# Tuning an antibody against a carboxypeptidase regulatory-like domain

The surface this antibody covers consists mostly of loops, with parts of the neighbouring strands. It belongs to a carboxypeptidase regulatory-like domain-containing protein from Pirellulales. All structures and binding effects described here were computed, and none has been tested experimentally.

Target sequence: MKRNAFLLGLALLLTTGCFGSSGPQLGKVHGTVTLDGQPLAGATVAFDPVAGGRTSEATTDAEGHFQLQFAAGAEGALLGEHSIRIHTFQARVLTDNGKVQDPGVPEKVPAKYNDETELKRTIERGENNFDFDLDSTQ

Starting Fv: VH: QVQLQQWGAGLLKPSETLSLTCAVYGGYFFSNYWSWIRQPPGKGLEWIGEIDHTGGVHYNPSLKSRVTMSVDTSKNQFSLKVSSVTAADTAVYFCARVIFALQNIAVWGKGTTVTVSS VL: QSVLTQPPSASGTPGQRVSISCSGSSSNTGVNTVWWYQQLPGTAPKLLIFNGKKRPSGVPDRFSGSKSGTSASLAISGLRSEDEADYYCAAFDLINLEDVFGTGTKVTVL

The two are predicted to dock like this:
């Protein structure tokens, strides 16, 4: 331990003042989502930073893989702890005269993984790989 | 296909509060950033801000002091309020999803014309 | 507020190719993909190009997008009278954390 209360405090202040000039610091995030052991395709994965700031999101592919986007063309998520929400719900789409254009998709993921999420992960600089093996039971 | 329907009062007096609402159909309300954009007569598009399903917001810094956005997840709706309006706030206001993840194509509401009397 | 710079107007005759430039900065178009919108008079903008060069279903392939450095371009080949509209580019700015729109280009078909 090279701990000194004065040095630790100074280092913390210096690191908070060293944000880059080209935008927020992002960590790249990828991984997989399964539900009951099967790839969960078409699911939305949202990483919401606990300390505040912009949420990063992705949609899983046919194999359940995702790659987070901070914005269109900007891969990754803010550094630090995130709450993760995963859901499949898509609302029904109606035409102007009330006909069903798209029947939507029901929610397949329990609330403990979305509205009442217990999922947390910490994003570090560089590559981050997170897998979510979800159970449809409570 | 995501569809957006918007409504609100279109004629205001100076100092009143502009209030608009947008309903989202056919999409992931919980998975998107929802935006308000305005277009003054004969001018270009101005981004006002965005909101997510948790109520997290990011506003255009030049408007931030007068703008409040909110979300009602039970109705898949998000709303805009602009306080202390002046003639400079006269514009067509659009709700939209403009720039987001690869599978969520941008979509715009039809617009609401807001006129602030002088 | 950052803006993306576009020429105020462009014109051509039916069948010609028209190109619209979009100039941004290292914090927006330089690092992020560019989106293009068509706005017919009295209507909401309609997406033409997303993620730099992809087209939504229903957008003809005579609309194409490209980017080099901080500058992007929308090309309209085989110009038709229905292409007479305003065109806007857009991108996300990573420093200011905001969506940035272009100044708009009015395309006239002669």
């Amino acid at each position: 331990m090279k701990r000194n209360a004065f040095l630790l405090g100074l280092a913390l202040l210096l690191t908070t003042g060293c944000f880059g000039s080209s935008g927020p610091q992002l960590g790249k995030v990828h991984g997989t989502v399964t539900l009951d052991g099967q790839p969960l395709a078409g699911a939305t994965v949202a990483f919401d930073p606990v300390a505040g700031g912009r949420t990063s999101e992705a949609t899983t592919d046919a194999e359940g893989h995702f790659q987070l986007q901070f914005a269109a063309g900007a891969e990754g998520a803010l550094l630090g702890e995130h709450s993760i929400r995963i859901h499949t719900f898509q609302a029904r789409v109606l035409t102007d005269n009330g006909k069903v254009q798209d029947p939507g998709v029901p929610e397949k993921v329990p609330a403990k993984y979305n509205d009442e999420t217990e999922l947390k992960r910490t994003i570090e600089r560089g590559e981050n790989n997170f897998d979510f093996d979800l159970d449809s039971t409570q | 296909q995501v569809q957006l329907q918007q409504w609100g009062a279109g004629l205001l007096k100076p100092s009143e509060t502009l209030s608009l609402t947008c309903a989202v159909y056919g999409g992931y309300f919980f998975s998107n950033y929802w935006s308000w954009i305005r277009q003054p007569p004969g001018k270009g598009l101005e981004w006002i801000g965005e909101i997510d399903h948790t109520g997290g917001v990011h506003y255009n810094p030049s408007l931030k002091s007068r703008v409040t956005m909110s979300v009602d997840t039970s109705k898949n709706q998000f709303s805009l309020k602009v306080s202390s309006v002046t003639a400079a706030d006269t514009a067509v206001y659009f709700c939209a999803r403009v720039i987001f993840a690869l599978q969520n194509i941008a979509v715009w509401g039809k617009g609401t014309t807001v006129t602030v009397s002088s | 507020q950052s803006v993306l710079t576009q020429p105020p107007s462009a014109s051509g005759t039916p069948g010609q190719r028209v190109s619209i430039s979009c100039s941004g900065s290292s914090s927006n178009t330089g690092v992020n993909t560019v989106w293009w919108y068509q706005q017919l008079p009295g209507t909401a903008p309609k997406l033409l190009i997303f993620n730099g060069k992809k087209r939504p279903s229903g957008v003809p392939d005579r609309f194409s997008g490209s980017k080099s450095g901080t500058s992007a371009s929308l090309a309209i080949s085989g110009l038709r009278s229905e292409d007479e509209a305003d065109y806007y580019c857009a991108a996300f700015d990573l420093i200011n954390l905001e969506d940035v729109f272009g100044t708009g280009t009015k395309v006239t078909v002669l």

HC and LC mark the antibody's heavy and light chains, each numbered sequentially. Every step was built on, and compared with, the current lead.

## 1. LC Phe92Tyr

LC Phe92Tyr, in CDR-L3, decreased predicted affinity. It added a hydroxyl to the ring, but neither this variant nor the starting antibody could be placed reliably on the target, so contacts offered no explanation.

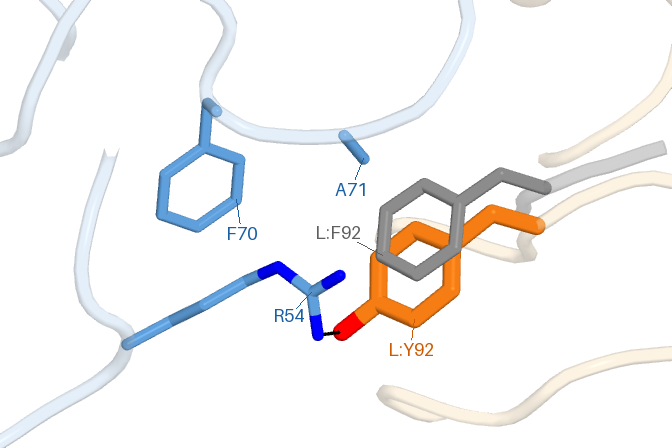
LC Phe92Tyr, with the old side chain gray, the new one orange, and target Arg54, Phe70 and Ala71 blue. These views use one predicted model apiece and draw its polar contacts as dashes; some don't hold up in repeat predictions, and the text doesn't count them.

## 2. HC Gly26Leu/Gly27Trp/His53Asp

With HC Gly26Leu/Gly27Trp/His53Asp, predicted binding was essentially unchanged. Extra bulk in CDR-H1 and an acid in CDR-H2 left the binding mode uncertain, and the substitutions were dropped.

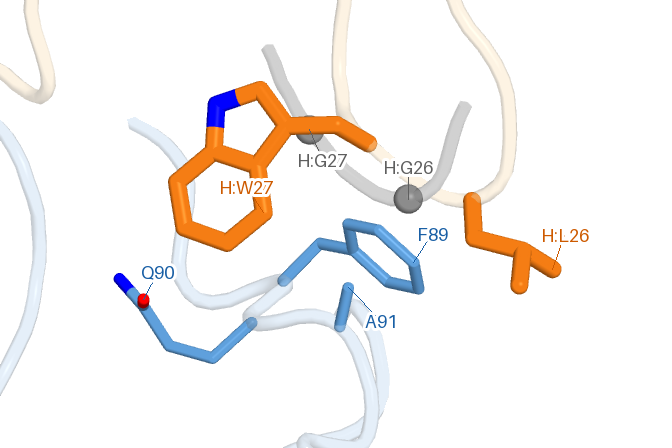
HC Gly26Leu/Gly27Trp near target Phe89, Gln90 and Ala91, with the old binder superimposed on the new pose.

## 3. HC Phe100Pro

The predicted effect of HC Phe100Pro in CDR-H3 was negative. Proline removed an aromatic ring and restricted the backbone, but without a dependable pose the cause remained open. The starting antibody stayed the current lead.

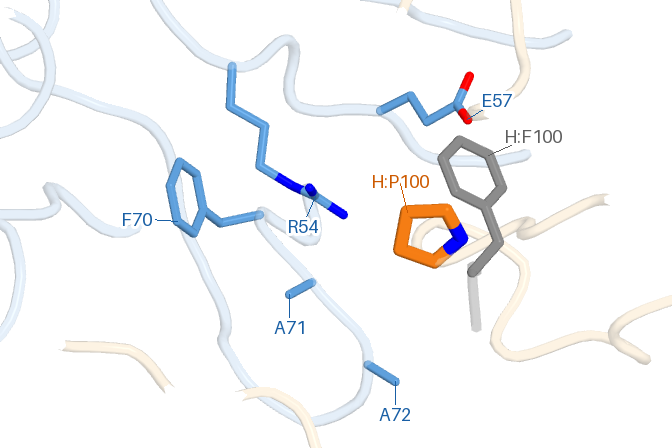
HC Phe100Pro with target Arg54, Glu57 and Phe70 to Ala72.

## 4. HC Thr54Arg and LC Asn32Val/Thr33Asp

Combining HC Thr54Arg in CDR-H2 with LC Asn32Val/Thr33Asp in CDR-L1 greatly increased predicted affinity. A well-defined pose emerged. HC Arg54 lay against target Asp48 and hydrogen-bonded to the backbone of target Pro49 and Gly53, a setting suited to a long, positively charged donor.

LC Asp33 formed a backbone-to-backbone hydrogen bond with target Ala72, while LC Val32 grazed the same loop. No single substitution could be credited, and all three were carried forward.

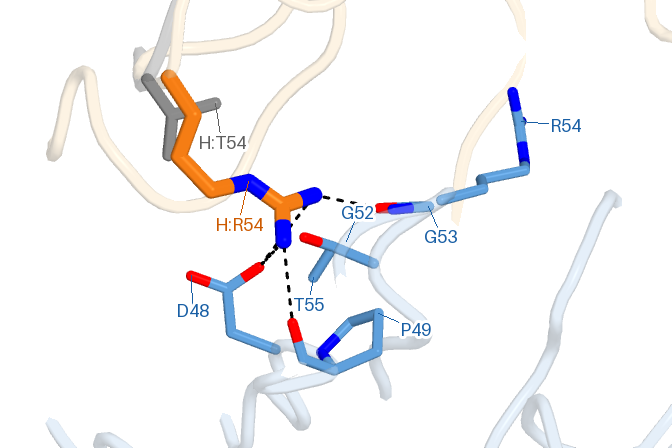
HC Thr54Arg among target Asp48, Pro49 and Gly52 to Thr55, with the old binder superimposed on the new pose.

## 5. HC His53Glu/Ile99Val and LC Val32Ile

HC His53Glu/Ile99Val (CDR-H2 and CDR-H3) with LC Val32Ile weakened the modelled interaction. HC Glu53 gained a salt bridge to target Arg85, LC Ile32 settled against target Ala72 and Ala74, and HC position 99 still made no lasting contact.

However, the pose shifted. HC Arg54 ended up near the like-charged target Arg85 and lost its bond to target Pro49, and LC Asp33 lost its backbone bond. These costs may have outweighed the gains.

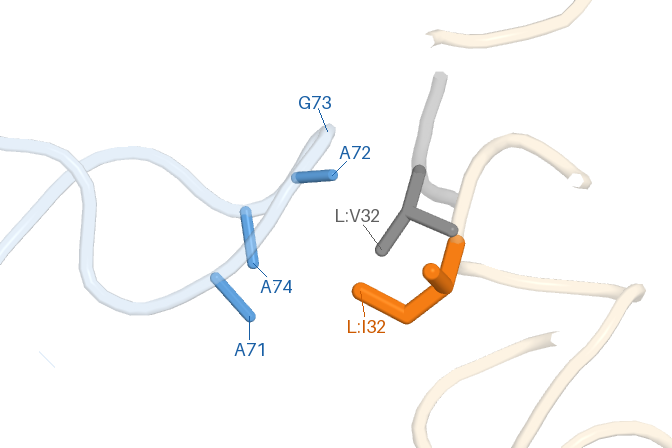
LC Val32Ile beside target Ala71 to Ala74.

## 6. HC Tyr28Arg/Arg54Lys and LC Leu94Ser

Predicted binding was sharply reduced by HC Tyr28Arg/Arg54Lys with LC Leu94Ser.

The variant had no reliable pose. In the current lead, HC Tyr28 (CDR-H1) rested on target His87 and Phe89, and LC Leu94 (CDR-L3) on target Phe70 and Ala74. Polar replacements plausibly spoiled this packing, and lysine offers fewer hydrogen bonds than arginine, but the effects could not be separated.

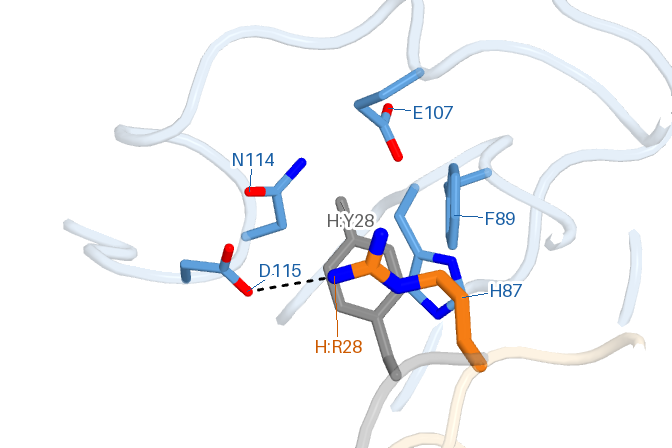
HC Tyr28Arg with target His87, Phe89 and Asp115.

## 7. HC Gly56Phe

HC Gly56Phe in CDR-H2 was predicted to boost binding. Glycine had made no persistent contact, whereas the ring lay against target Gly52. Glycine-rich loops leave their backbone accessible to a flat ring, which probably helped. In CDR-H3, HC Ala101 and Leu102 also gained contacts with target Gln69 and Ala58, respectively. This variant became the current lead.

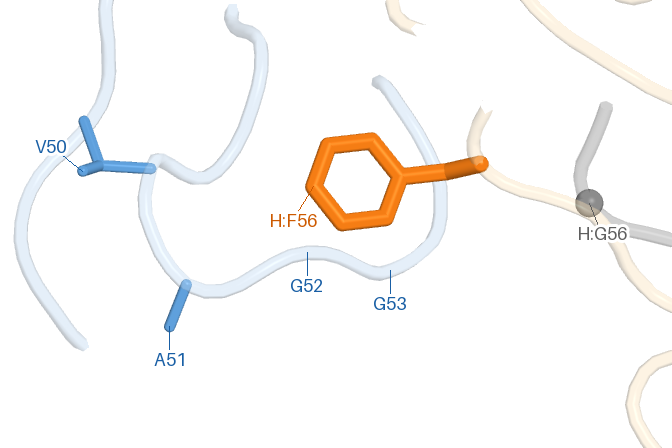
HC Gly56Phe beside target Val50 to Gly53.

## 8. HC Tyr33Asn/His58Leu and LC Ile95Leu

HC Tyr33Asn/His58Leu (CDR-H1 and CDR-H2) with LC Ile95Leu (CDR-L3) improved predicted binding. The substituted residues' contacts did not explain this. HC Tyr33 had hydrogen-bonded to the backbone of target Gly53 to Thr55, whereas HC Asn33 and Leu58 only brushed target Arg54. LC position 95 traded packing against target Ser21 and Ser22 for glancing contacts nearby.

The benefit may have been indirect: HC Arg54 gained a hydrogen bond to target Thr55, HC Gln1 gained one to the backbone of target Leu94, and HC Phe56 moved from target Gly52 to Gly53. All three substitutions were kept.

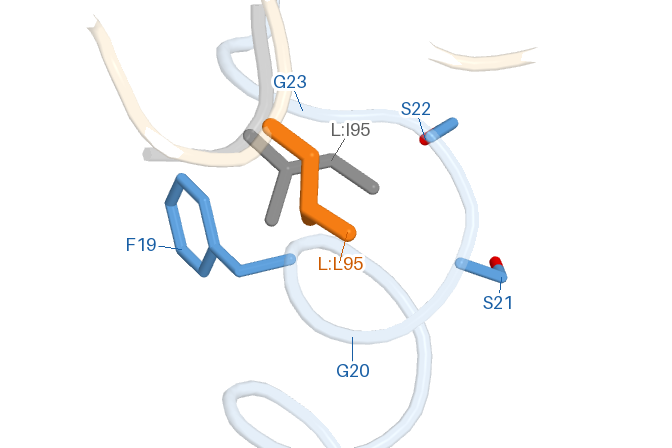
LC Ile95Leu alongside target Phe19 to Gly23.

## 9. HC Gly27Gln

HC Gly27Gln in CDR-H1 left predicted affinity about the same. Like glycine, glutamine only skimmed target Phe89, and small contact changes elsewhere apparently balanced out. It was not adopted.

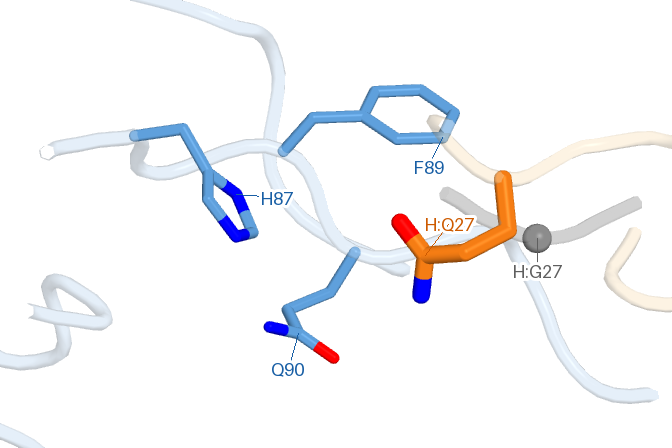
HC Gly27Gln near target His87, Phe89 and Gln90.

## 10. HC Arg54Tyr/Phe100Trp and LC Asp33Leu

After HC Arg54Tyr/Phe100Trp with LC Asp33Leu, the modelled interaction got much weaker. HC Tyr54 hydrogen-bonded to target Arg85 but lacked arginine's bonds to target Pro49, Gly53 and Thr55. HC Trp100 kept target Glu57 and reached Thr44, but left target Gln69, Ala71 and Ala72. Because LC Leu33 preserved the backbone bond, the HC substitutions seemed the likelier causes.

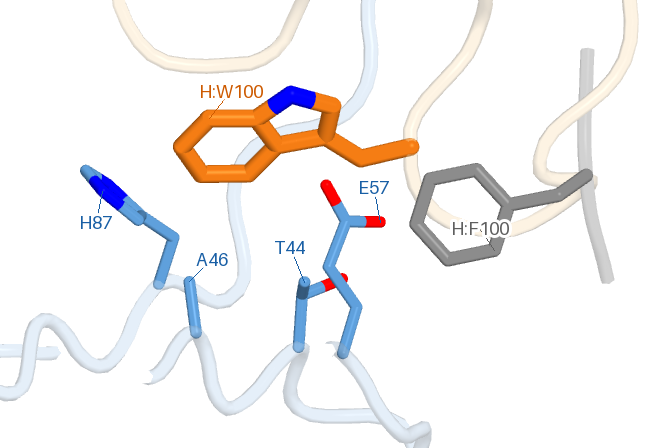
HC Phe100Trp near target Thr44, Ala46, Glu57 and His87, with the old binder superimposed on the new pose.

## 11. LC Asp33Met

LC Asp33Met had a neutral predicted effect. The bond to target Ala72 survived, although HC Phe100 lost some packing. That bond used only backbone atoms, which probably explained why the acid was dispensable. The current lead kept aspartate.

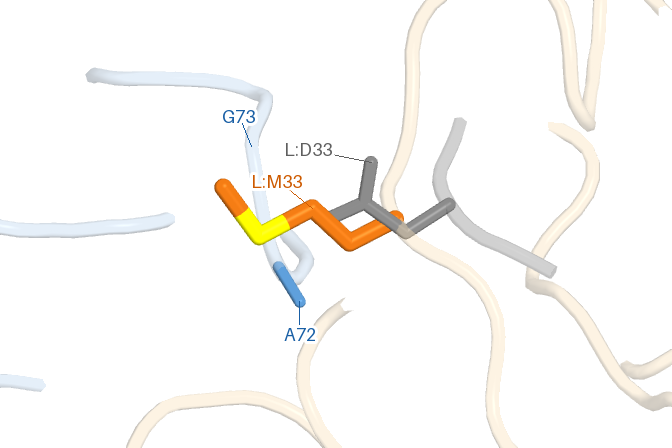
LC Asp33Met beside target Ala72 and Gly73.

## 12. LC Val32Trp/Asp33Trp/Leu97Asn

LC Val32Trp/Asp33Trp/Leu97Asn was predicted to diminish binding greatly. Both tryptophans contacted the target's alanine-rich loop, but the pose moved and the backbone bond to target Ala72 disappeared. In CDR-L3, LC Asn97 lost leucine's contacts with target Pro24 and Phe70. Crowding and lost hydrophobic packing may both have contributed.

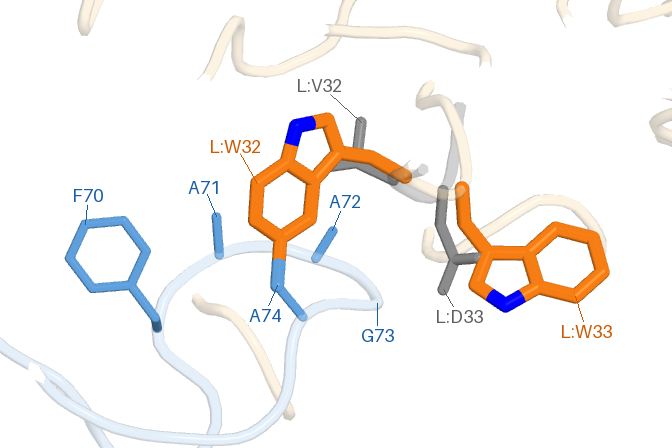
LC Val32Trp/Asp33Trp with target Phe70 to Ala74.

## 13. HC Tyr28Leu

HC Tyr28Leu left predicted binding roughly unchanged. Leucine still covered target His87 and Phe89 but lacked the hydrogen bond to target Asp115, suggesting that this bond was not essential. Tyrosine was retained.

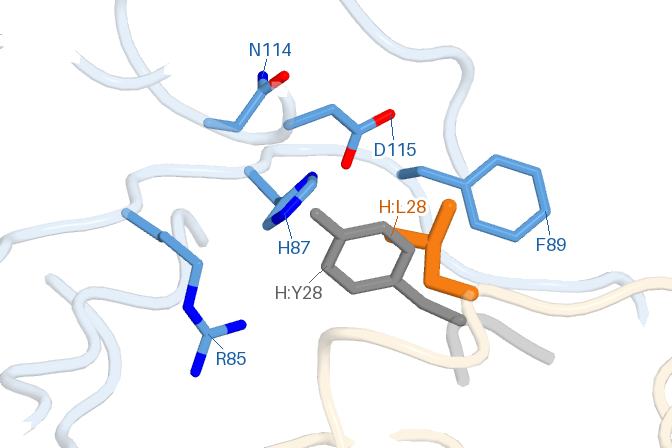
HC Tyr28Leu with target His87, Phe89 and Asp115.

## 14. LC Leu94Ile

With LC Leu94Ile, predicted affinity held about steady. Isoleucine gave up packing against target Phe70 and Ala74 for faint contact with target Pro24 and Gly23. Either that packing mattered little, or a new hydrogen bond from the LC Ser57 backbone to target Gln101 compensated. Leucine stayed.

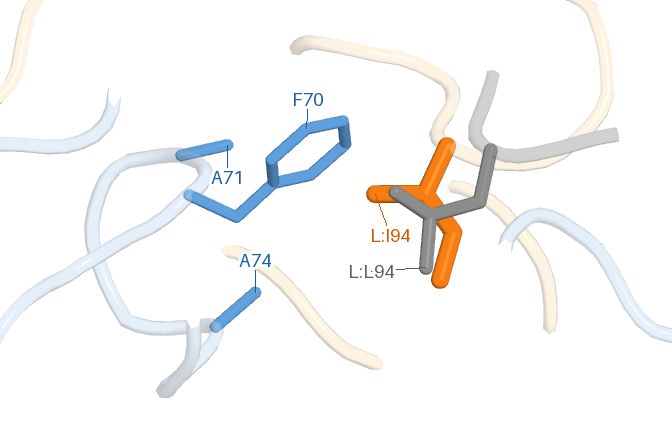
LC Leu94Ile near target Phe70, Ala71 and Ala74.

## 15. HC Phe30Tyr/Arg54Asn and LC Val32Trp

HC Phe30Tyr/Arg54Asn with LC Val32Trp had a strongly negative predicted effect. The antibody could no longer be placed with confidence. HC Phe30 (CDR-H1) had bonded to target Arg85 through its backbone, which tyrosine could in principle also do. Asparagine's short reach and tryptophan's bulk were more plausible causes, though neither was isolated.

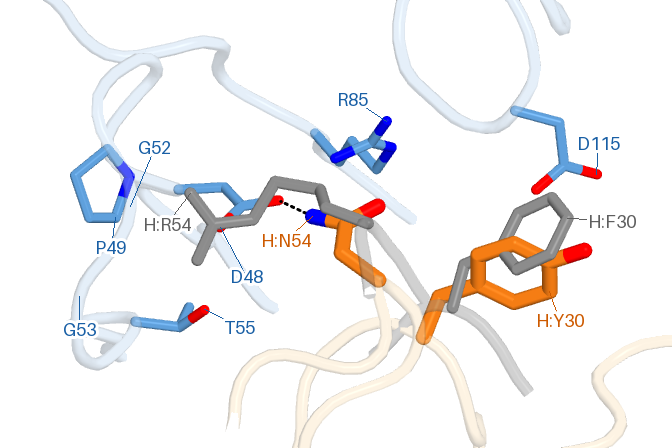
HC Phe30Tyr/Arg54Asn with target Asp48, Pro49, Gly53, Thr55 and Arg85.

## 16. HC Tyr28Phe and LC Leu94Phe/Leu97Ile

HC Tyr28Phe with LC Leu94Phe/Leu97Ile reduced predicted binding. LC Phe94 spread onto target Ser22, Gly23, Pro24 and Leu26, and LC Ile97 kept leucine's partners. HC Phe28 lost the bond to target Asp115, but that loss had been tolerated in step 13. The contacts gave no clear reason for the decline.

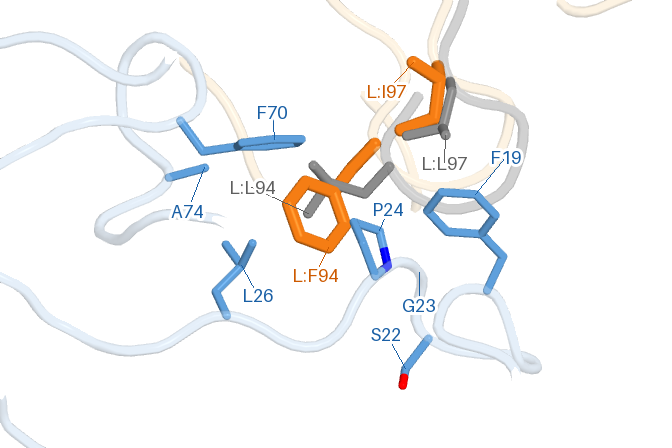
LC Leu94Phe/Leu97Ile among target Ser22 to Pro24, Leu26, Phe70 and Ala74.

## 17. HC Gly27Trp

HC Gly27Trp made the modelled interaction neither appreciably stronger nor weaker. Even this large ring only grazed target Phe89 and Ala91, while HC Phe100 lost some contact. It was not kept.

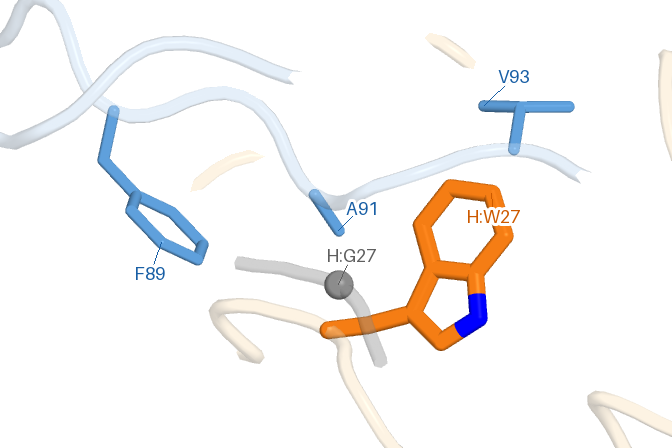
HC Gly27Trp near target Phe89, Ala91 and Val93.

## The resulting antibody

The best design came from step 8 and carried HC Tyr33Asn/Thr54Arg/Gly56Phe/His58Leu and LC Asn32Val/Thr33Asp/Ile95Leu. Its interface was modelled confidently, and its predicted binding was far stronger than at the start.

Final Fv: VH: QVQLQQWGAGLLKPSETLSLTCAVYGGYFFSNNWSWIRQPPGKGLEWIGEIDHRGFVLYNPSLKSRVTMSVDTSKNQFSLKVSSVTAADTAVYFCARVIFALQNIAVWGKGTTVTVSS VL: QSVLTQPPSASGTPGQRVSISCSGSSSNTGVVDVWWYQQLPGTAPKLLIFNGKKRPSGVPDRFSGSKSGTSASLAISGLRSEDEADYYCAAFDLLNLEDVFGTGTKVTVL

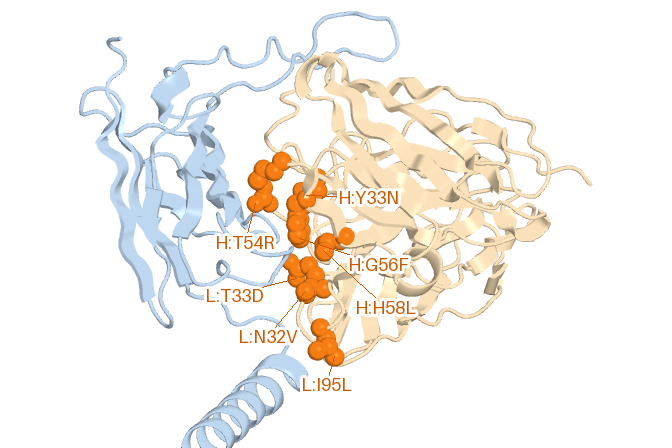
The final complex, with the target pale blue, the antibody pale orange and the substituted side chains as orange spheres.

## What this target wants from a binder

In CDR-H2, the predictions favored arginine at HC 54, beside target Asp48 and bonded to the adjoining loop, and a flat ring at HC 56 against that loop's glycines. HC Gly56Phe was the only substitution to increase predicted affinity on its own.

Around target Phe70 to Ala74, they favored hydrophobic packing by HC Phe100, LC Phe92 and LC Leu97, a compact residue at LC 32, and a backbone hydrogen bond from LC 33, where aspartate or methionine served. Tyrosine or leucine at HC 28 covered target His87 and Phe89. HC Glu50 formed a salt bridge with target Arg54 but was never varied.

The predictions argued against tyrosine at LC 92 and proline at HC 100, both tried before the pose was defined. Replacing HC Arg54 or LC Leu97, or enlarging LC Val32, always accompanied weaker predicted binding, though only in combination with other substitutions. Extra bulk at HC 27 brought no predicted gain.